The target is the UPF0235 protein DCY54_05825 from Chlamydiota.

Target sequence: MTILVVKVTAQASHHSFVSWDQKMLRVRLKAAPEKGQANAALLIYLSRMLGIPRQAIEMTRGHTSRVKYLKIDGVSREALSERIEKSLSLESHQK

Starting nanobody, numbered sequentially rather than by an antibody scheme: QVQLVESGGGLVQPGRSLRLSCAASGYTLSNEGLAWYRQAPGKQRELVASITTYSLALYADSVKGRFTISRDNGKNTVYLQMNSLKPEDTAVYYCNVIAYNYWGQGTQVTVSS

Here is the predicted structure of the unmutated complex.
Amino acid sequence: MTILVVKVTAQASHHSFVSWDQKMLRVRLKAAPEKGQANAALLIYLSRMLGIPRQAIEMTRGHTSRVKYLKIDGVSREALSERIEKSLSLESHQK
Amino acid sequence: QVQLVESGGGLVQPGRSLRLSCAASGYTLSNEGLAWYRQAPGKQRELVASITTYSLALYADSVKGRFTISRDNGKNTVYLQMNSLKPEDTAVYYCNVIAYNYWGQGTQVTVSS
């Protein structure tokens, strides 16, 4: 299993990956309709962006913090980092 | 109601090609991660290919270079182009929306002489 650390900036106009420094993925999230839905929205977004089944992502720490600790099953740290880098590259190309 | 319907399976000889389609109704696929899985008799279901929101394609080693996943958001459809088919590709193929537990009923692909 792999631990992914994510820092969230809320209240954005759209979801996006901001930066990756090999330790922390910085993301912006669109405002959720209800306060308790932001964490679920993050996990759905990461599943979509990184090609990881939703049930393979578990938030283990940071439920009420801007910094989230996510347990990822079935993806090595090296593969995860490569997917993050490719996703950032593709997102900036499509902007 | 969300429905995923796979099609394009069949019986083919080794070395031939098939194109699988998965059309969605009751759900818009355009922002989703999508996957193809397969299950051979007596084996566990395995991930074959996936495509992310920004069209990053990921493949199992056993199909890399032979299969291509793609999507057409205008038709609300994901495809699997399967080239150079081998008998070991014989399975029921399922499409799936990665962020949710939405599955189709599957389409049979049989590769034999």
């Amino acid at each position: 299993m792999t631990i992914l650390v994510v820092k969230v900036t809320a209240q954005a106009s759209h979801h996006s990956f901001v930066s990756w420094d090999q330790k922390m993925l910085r993301v912006r999230l669109k405002a959720a309709p209800e306060k308790g839905q932001a964490n679920a929205a993050l996990l759905i977004y990461l599943s979509r962006m990184l090609g990881i089944p939703r049930q393979a992502i578990e938030m283990t720490r940071g439920h009420t913090s801007r910094v989230k600790y996510l347990k990822i099953d079935g993806v090595s740290r090296e593969a995860l980092s490569e997917r993050i880098e490719k996703s950032l590259s593709l997102e900036s190309h499509q902007k | 109601q969300v429905q995923l319907v796979e099609s394009g399976g069949g019986l083919v000889q080794p070395g031939r090609s098939l194109r699988l389609s998965c059309a969605a109704s009751g759900y818009t696929l355009s922002n989703e991660g999508l996957a193809w899985y397969r299950q051979a008799p007596g084996k566990q279901r395995e991930l074959v290919a996936s495509i992310t929101t920004y069209s990053l394609a990921l493949y199992a080693d056993s199909v890399k270079g032979r299969f291509t996943i793609s999507r057409d958001n205008g038709k609300n459809t994901v495809y699997l182009q399967m080239n150079s088919l081998k008998p070991e590709d014989t399975a029921v193929y399922y499409c799936n929306v990665i962020a949710y537990n939405y599955w189709g009923q599957g389409t049979q692909v049989t590769v034999s002489s």

Every structure and effect described here comes from computer prediction, not from measurement.

## Trial 1: E32Q

Q: Glu32, in the binder's CDR1 loop, forms a salt bridge with target Arg48. What happens when E32Q removes its charge?

A: Predicted binding is essentially unchanged, and the starting sequence remains the working design. Gln32 only grazes Arg48, so the salt bridge seems dispensable.

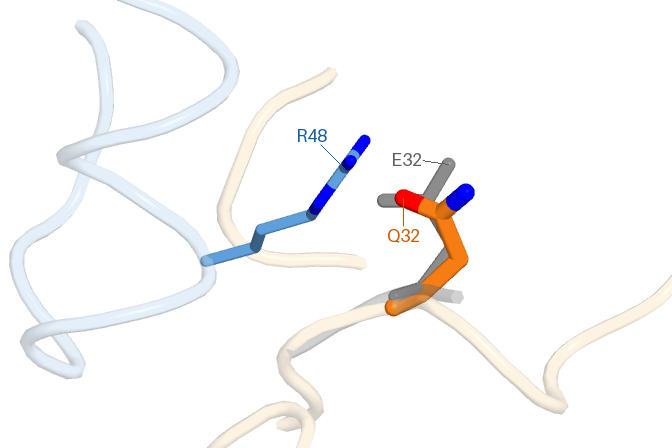
E32Q is shown with the old side chain in gray, the new one in orange and target Arg48 in blue. Each close-up shows one of several predicted models, with close polar atoms joined by dashes; some don't hold up in repeat predictions, and the text doesn't count them.

## Trial 2: E32Q and Y54R

Q: Tyr54 in CDR2 lies against target Met49, Leu90, Glu91 and Gln94. What if Y54R accompanies E32Q at the Arg48 salt bridge?

A: The pair ranks far worse and is dropped. The binder cannot be placed reliably. Since E32Q alone is tolerated, suspicion falls on the charged arginine beside nonpolar Met49 and Leu90.

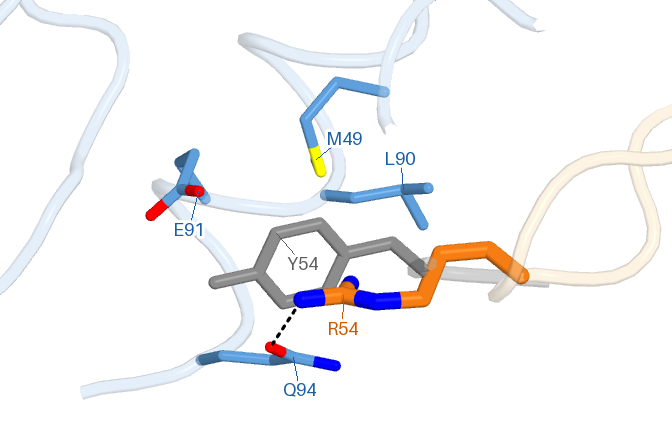
Y54R is shown with target Met49, Leu90, Glu91 and Gln94.

## Trial 3: I98V

Q: Ile98 in CDR3 covers the target loop of Gly51, Ile52 and Pro53, and shares a backbone hydrogen bond with target Arg54. Does shortening it with I98V matter?

A: The ranking hardly moves, and Ile98 stays. Of those contacts, valine keeps only Ile52, while binder Leu56 gains one with target Arg83, perhaps compensating.

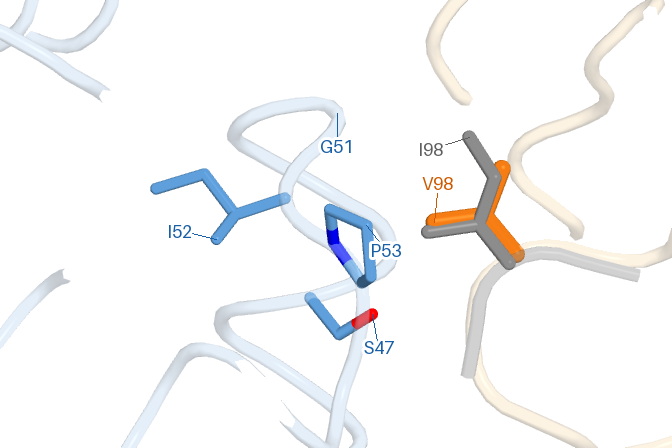
I98V is shown with target Ser47, Gly51, Ile52 and Pro53.

## Trial 4: Y54E

Q: How does an acidic replacement, Y54E, fare where the tyrosine meets target Met49, Leu90, Glu91 and Gln94?

A: Predicted binding is weaker, so Tyr54 remains. No dependable arrangement emerges, but a carboxylate probably suits neither the nonpolar side chains nor the negative Glu91.

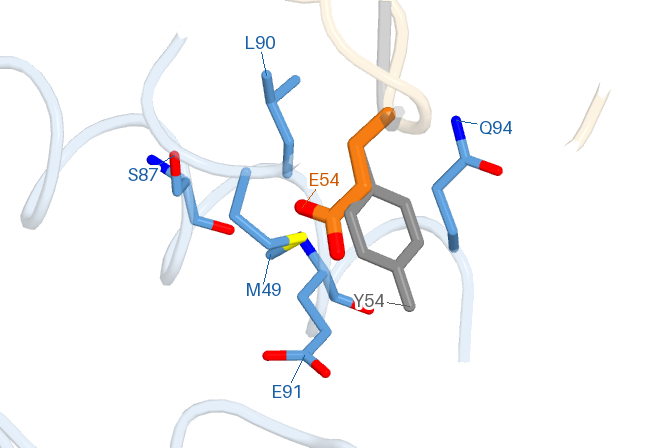
Y54E is laid onto the earlier design's pose beside target Met49, Ser87, Leu90, Glu91 and Gln94.

## Trial 5: L56P

Q: Leu56 in CDR2 rests against target Lys86. What does L56P do?

A: It comes out behind in the prediction and is discarded. The binder's placement is uncertain. Proline restricts the backbone and lacks an amide hydrogen, so it may distort CDR2.

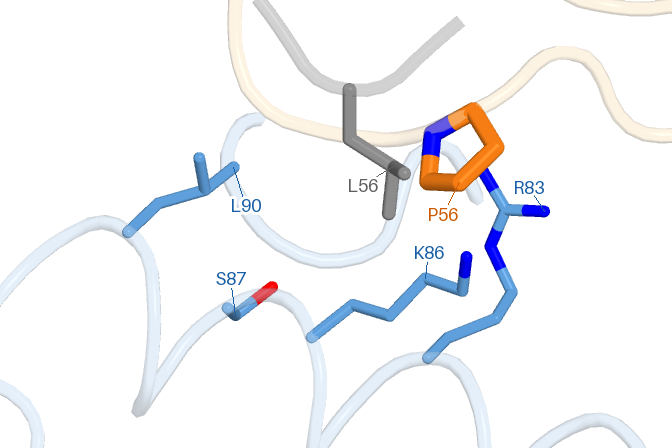
L56P is shown with target Arg83, Lys86, Ser87 and Leu90.

## Trial 6: T52P and Y100N

Q: Thr52 in CDR2 touches target Met49 and Leu50, while Tyr100 in CDR3 touches target Ile44. What follows from T52P with Y100N?

A: Predicted binding is greatly reduced, and neither is kept. The modelled complex is too uncertain to read. Proline could bend CDR2 and asparagine offers less nonpolar surface, but their effects cannot be separated.

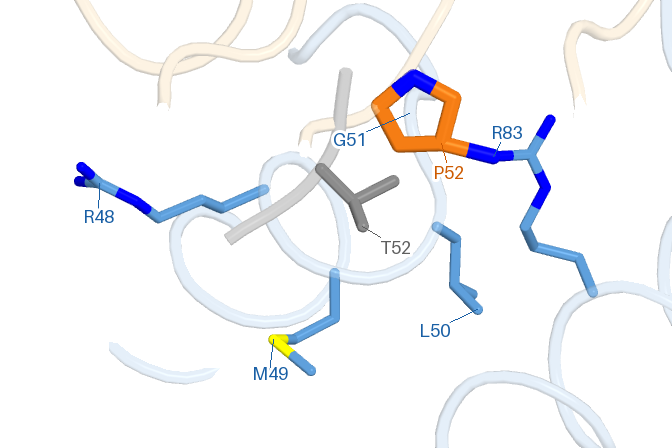
T52P is shown with target Arg48, Met49, Leu50, Gly51 and Arg83.

## Trial 7: A99G

Q: Ala99 in CDR3 also sits against target Ile44. How much does removing its methyl group with A99G change?

A: The design ranks far worse, so alanine stays. No trustworthy pose results. Glycine may both give up the contact and loosen CDR3.

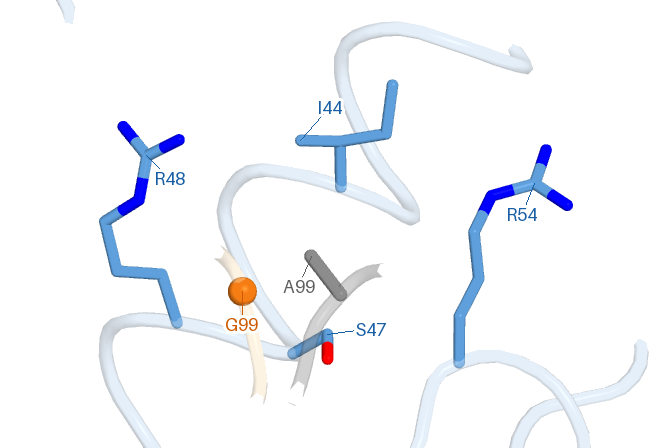
A99G is shown with target Ile44, Ser47, Arg48 and Arg54.

## Trial 8: L58F

Q: Leu58 in CDR2 leans on target Arg83. What comes of an aromatic replacement, L58F?

A: Predicted binding is stronger, and L58F enters the working design. Phe58 still meets Arg83, and binder Ile98 gains a backbone hydrogen bond to target Ser47. A flat ring plausibly offers arginine a broader resting surface.

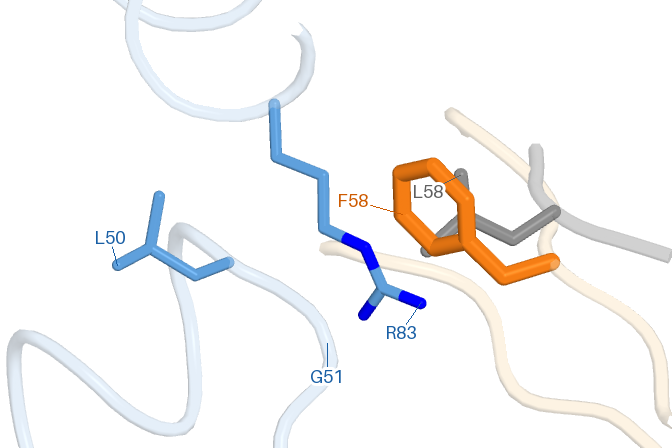
L58F is shown with target Leu50, Gly51 and Arg83.

## Trial 9: N31D

Q: Asn31 in CDR1 just brushes target Arg48. Does adding a negative charge with N31D make a difference?

A: The two designs rank about level, and Asn31 is retained. Aspartate's contact is equally faint, probably too marginal for the charges to pair.

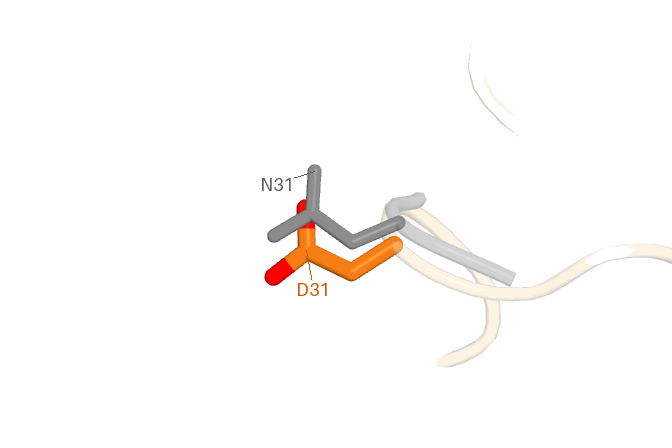
N31D is shown with no target residue near enough to draw.

## Trial 10: I98G

Q: Binder Ile98 now touches target Gly51 and Ile52, and its backbone hydrogen-bonds to target Ser47 and Arg54. What if I98G removes the side chain?

A: Predicted binding is reduced, and the replacement is set aside. Both hydrogen bonds survive, but the loop packing disappears, as does the contact of binder framework residue Leu47 with target Pro53. Backbone bonds alone appear insufficient here.

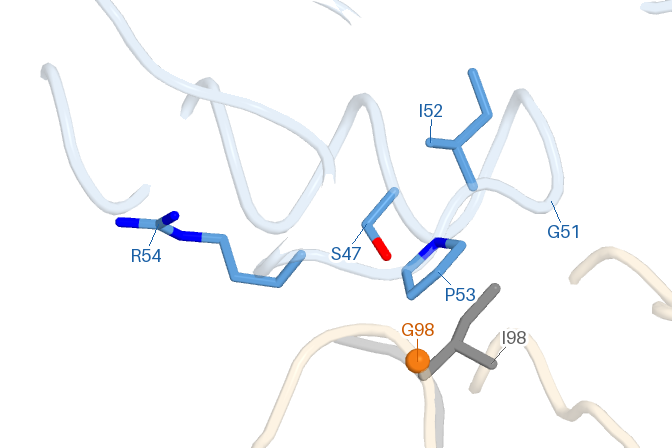
I98G is shown with target Ser47, Gly51, Ile52, Pro53 and Arg54.

## Trial 11: S50E

Q: Ser50 in CDR2 hydrogen-bonds to the backbone of target Gly51. How does S50E compare?

A: It falls far behind in the prediction, so serine stays. The binder finds no convincing position. Glutamate is likely too long for this spot, and it cannot donate a hydrogen bond as serine's hydroxyl can.

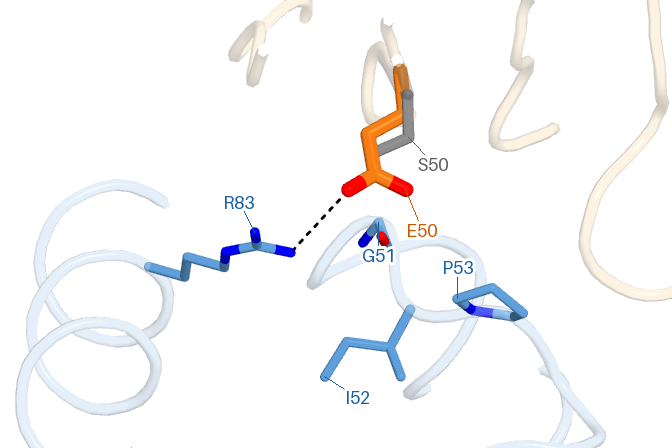
S50E is shown with target Gly51, Ile52, Pro53 and Arg83.

## Trial 12: E32Y

Q: What happens when E32Y puts a ring in place of the glutamate paired with target Arg48?

A: Predicted binding is much weaker, and Glu32 remains. The new contacts cannot be established. Because neutral glutamine is tolerated, tyrosine's bulk is a likelier cause than the lost charge.

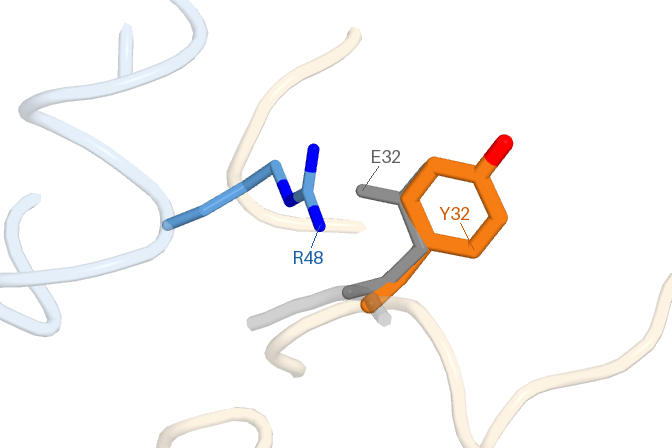
E32Y is shown with target Arg48.

## Trial 13: L56I

Q: In the working design, Leu56 contacts target Lys86 and Leu90. Does moving its branch point with L56I matter?

A: Predicted binding is about the same, so leucine stays. Isoleucine reaches the same residues, suggesting that either aliphatic shape fits.

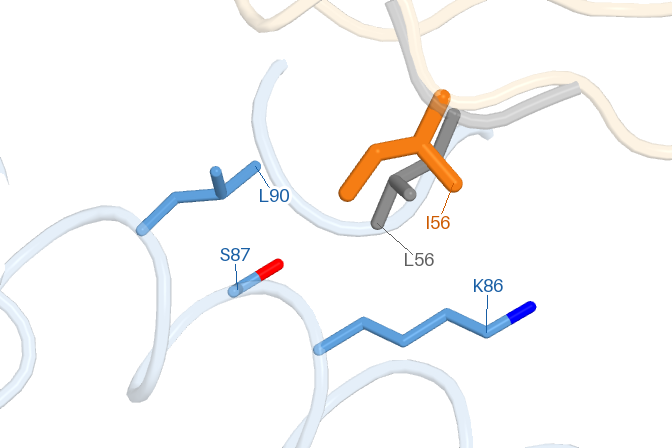
L56I is shown with target Lys86, Ser87 and Leu90.

## Trial 14: Y54L

Q: Binder Tyr54 still spans target Met49, Leu90, Glu91 and Gln94. What does a smaller, nonpolar replacement, Y54L, do?

A: It ranks better and joins L58F in the working design. Leucine keeps Met49 and Leu90, adds target Ser87 and lets go of Glu91 and Gln94. This helical patch seems to favor compact hydrophobic packing over reach or charge.

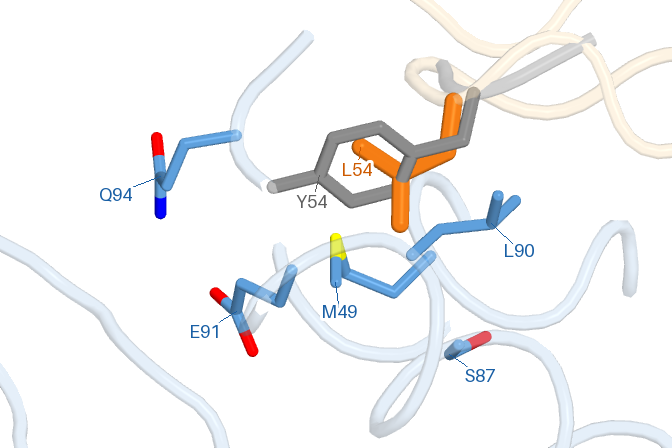
Y54L is shown with target Met49, Ser87, Leu90, Glu91 and Gln94.

## Trial 15: T53V and I98L

Q: Thr53 in CDR2 touches target Arg48, and their backbones share a hydrogen bond. Binder Ile98 covers target Gly51 to Pro53, with backbone bonds to target Ser47 and Arg54. How do T53V and I98L fare together?

A: Predicted binding is improved, and both are carried forward. Val53 preserves the Arg48 interactions and adds target Met49. Leu98 keeps the loop contacts and the Arg54 bond but loses the Ser47 bond. Better nonpolar packing may explain the gain, though neither replacement is tested alone.

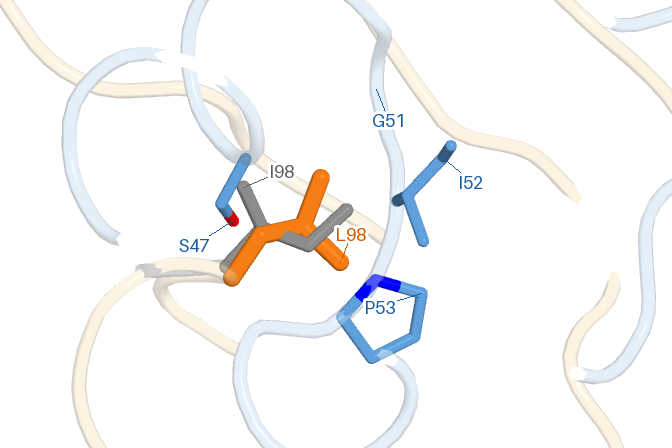
I98L is shown with target Ser47, Gly51, Ile52 and Pro53.

## Trial 16: N31D

Q: The backbone of binder Asn31 now hydrogen-bonds to target Arg48. What does N31D do in this setting?

A: The ranking holds roughly steady, and the working design keeps Asn31. Aspartate makes the same bond, as expected of an interaction that runs through the backbone.

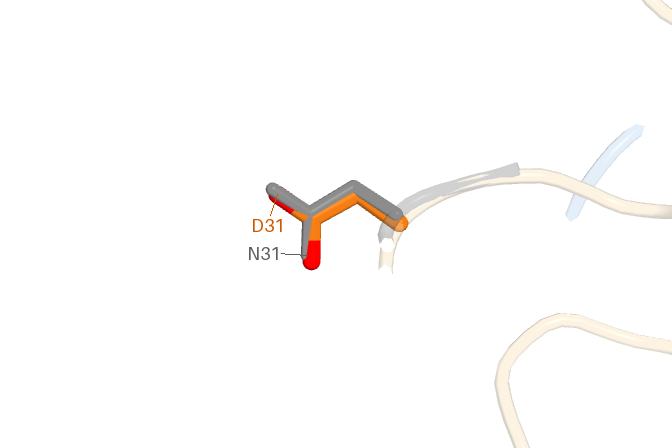
N31D is shown without target residues, as none lies close enough.

## Trial 17: S30A and N31D

Q: Ser30 in CDR1 has no consistent target contact, while neighboring Asn31 has its backbone bond to target Arg48. What if S30A accompanies N31D?

A: Predicted binding is effectively unchanged, and neither is adopted. Ala30 finds no lasting partner and Asp31 keeps the bond, so these side chains seem to contribute little.

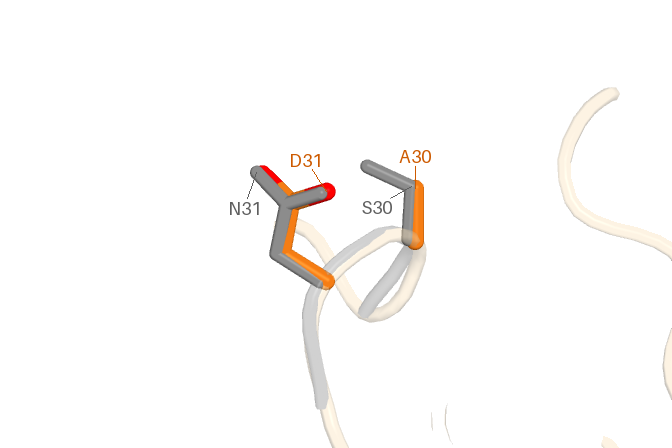
S30A and N31D are shown with no target residue close enough to include.

## Trial 18: Y27F and L98V

Q: Tyr27 in CDR1 skims target Arg48, while binder Leu98 covers target Gly51 to Pro53 and bonds to the backbone of target Arg54. What results from Y27F with L98V?

A: The pair ranks worse and is not kept. Phe27 has no consistent contact, and Val98 retains only the backbone bond. Binder Ser50 also loses its bond to target Gly51, and binder Ala99 its contact with target Ile44. Lost packing is a plausible cause, but valine is tolerated in trial 3, so L98V cannot be singled out.

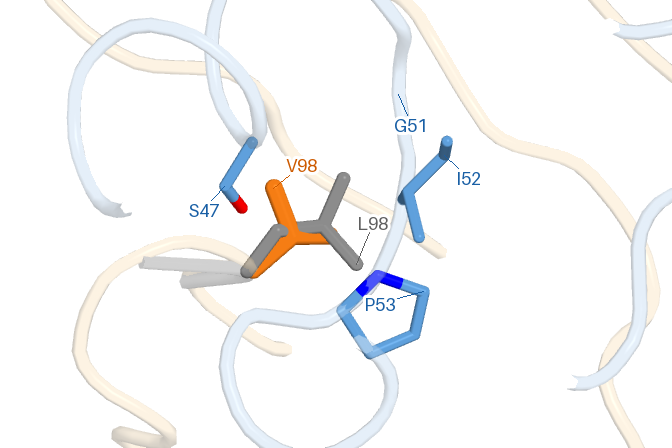
L98V is shown with target Ser47, Gly51, Ile52 and Pro53.

## The resulting design

The best design, from trial 15, carries T53V, Y54L, L58F and I98L. It ranks far better than the start, and its interface is predicted with confidence.

Final sequence: QVQLVESGGGLVQPGRSLRLSCAASGYTLSNEGLAWYRQAPGKQRELVASITVLSLAFYADSVKGRFTISRDNGKNTVYLQMNSLKPEDTAVYYCNVLAYNYWGQGTQVTVSS

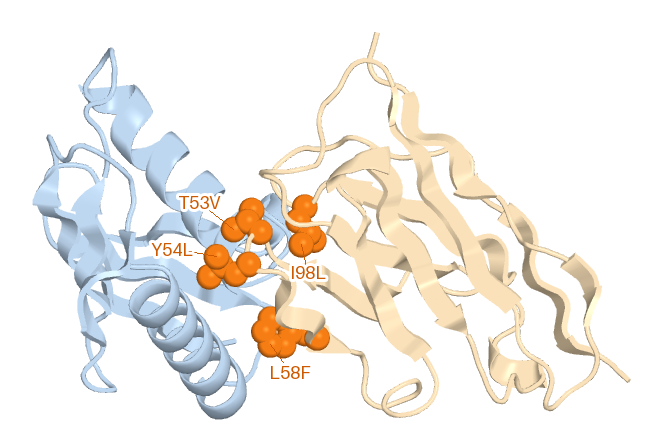
The whole final complex shows the target in pale blue, the binder in pale orange and the side chains that differ from the start as orange spheres.

## What this target wants

The predictions favor a largely hydrophobic CDR2 against the target's helices: leucine at 54 on target Met49 and Leu90, leucine or isoleucine at 56 on target Lys86 and Leu90, and phenylalanine at 58 on target Arg83. Binder Thr52 and Val53 add packing around target Met49, though Val53 is supported only in combination with Leu98.

In CDR3, they favor an aliphatic residue at 98 large enough to cover target Gly51 to Pro53, with Ala99 and Tyr100 on target Ile44. The backbones of binder positions 53 and 98 pair with those of target Arg48 and Arg54, and the small binder Ser50 bonds to target Gly51. Charge at binder positions 31 and 32 appears to matter little.

On the binder, the predictions disfavor charge at 54, glutamate at 50, a bulky ring at 32, proline at 56 and glycine at 98 or 99, as well as the pairs T52P with Y100N and Y27F with L98V.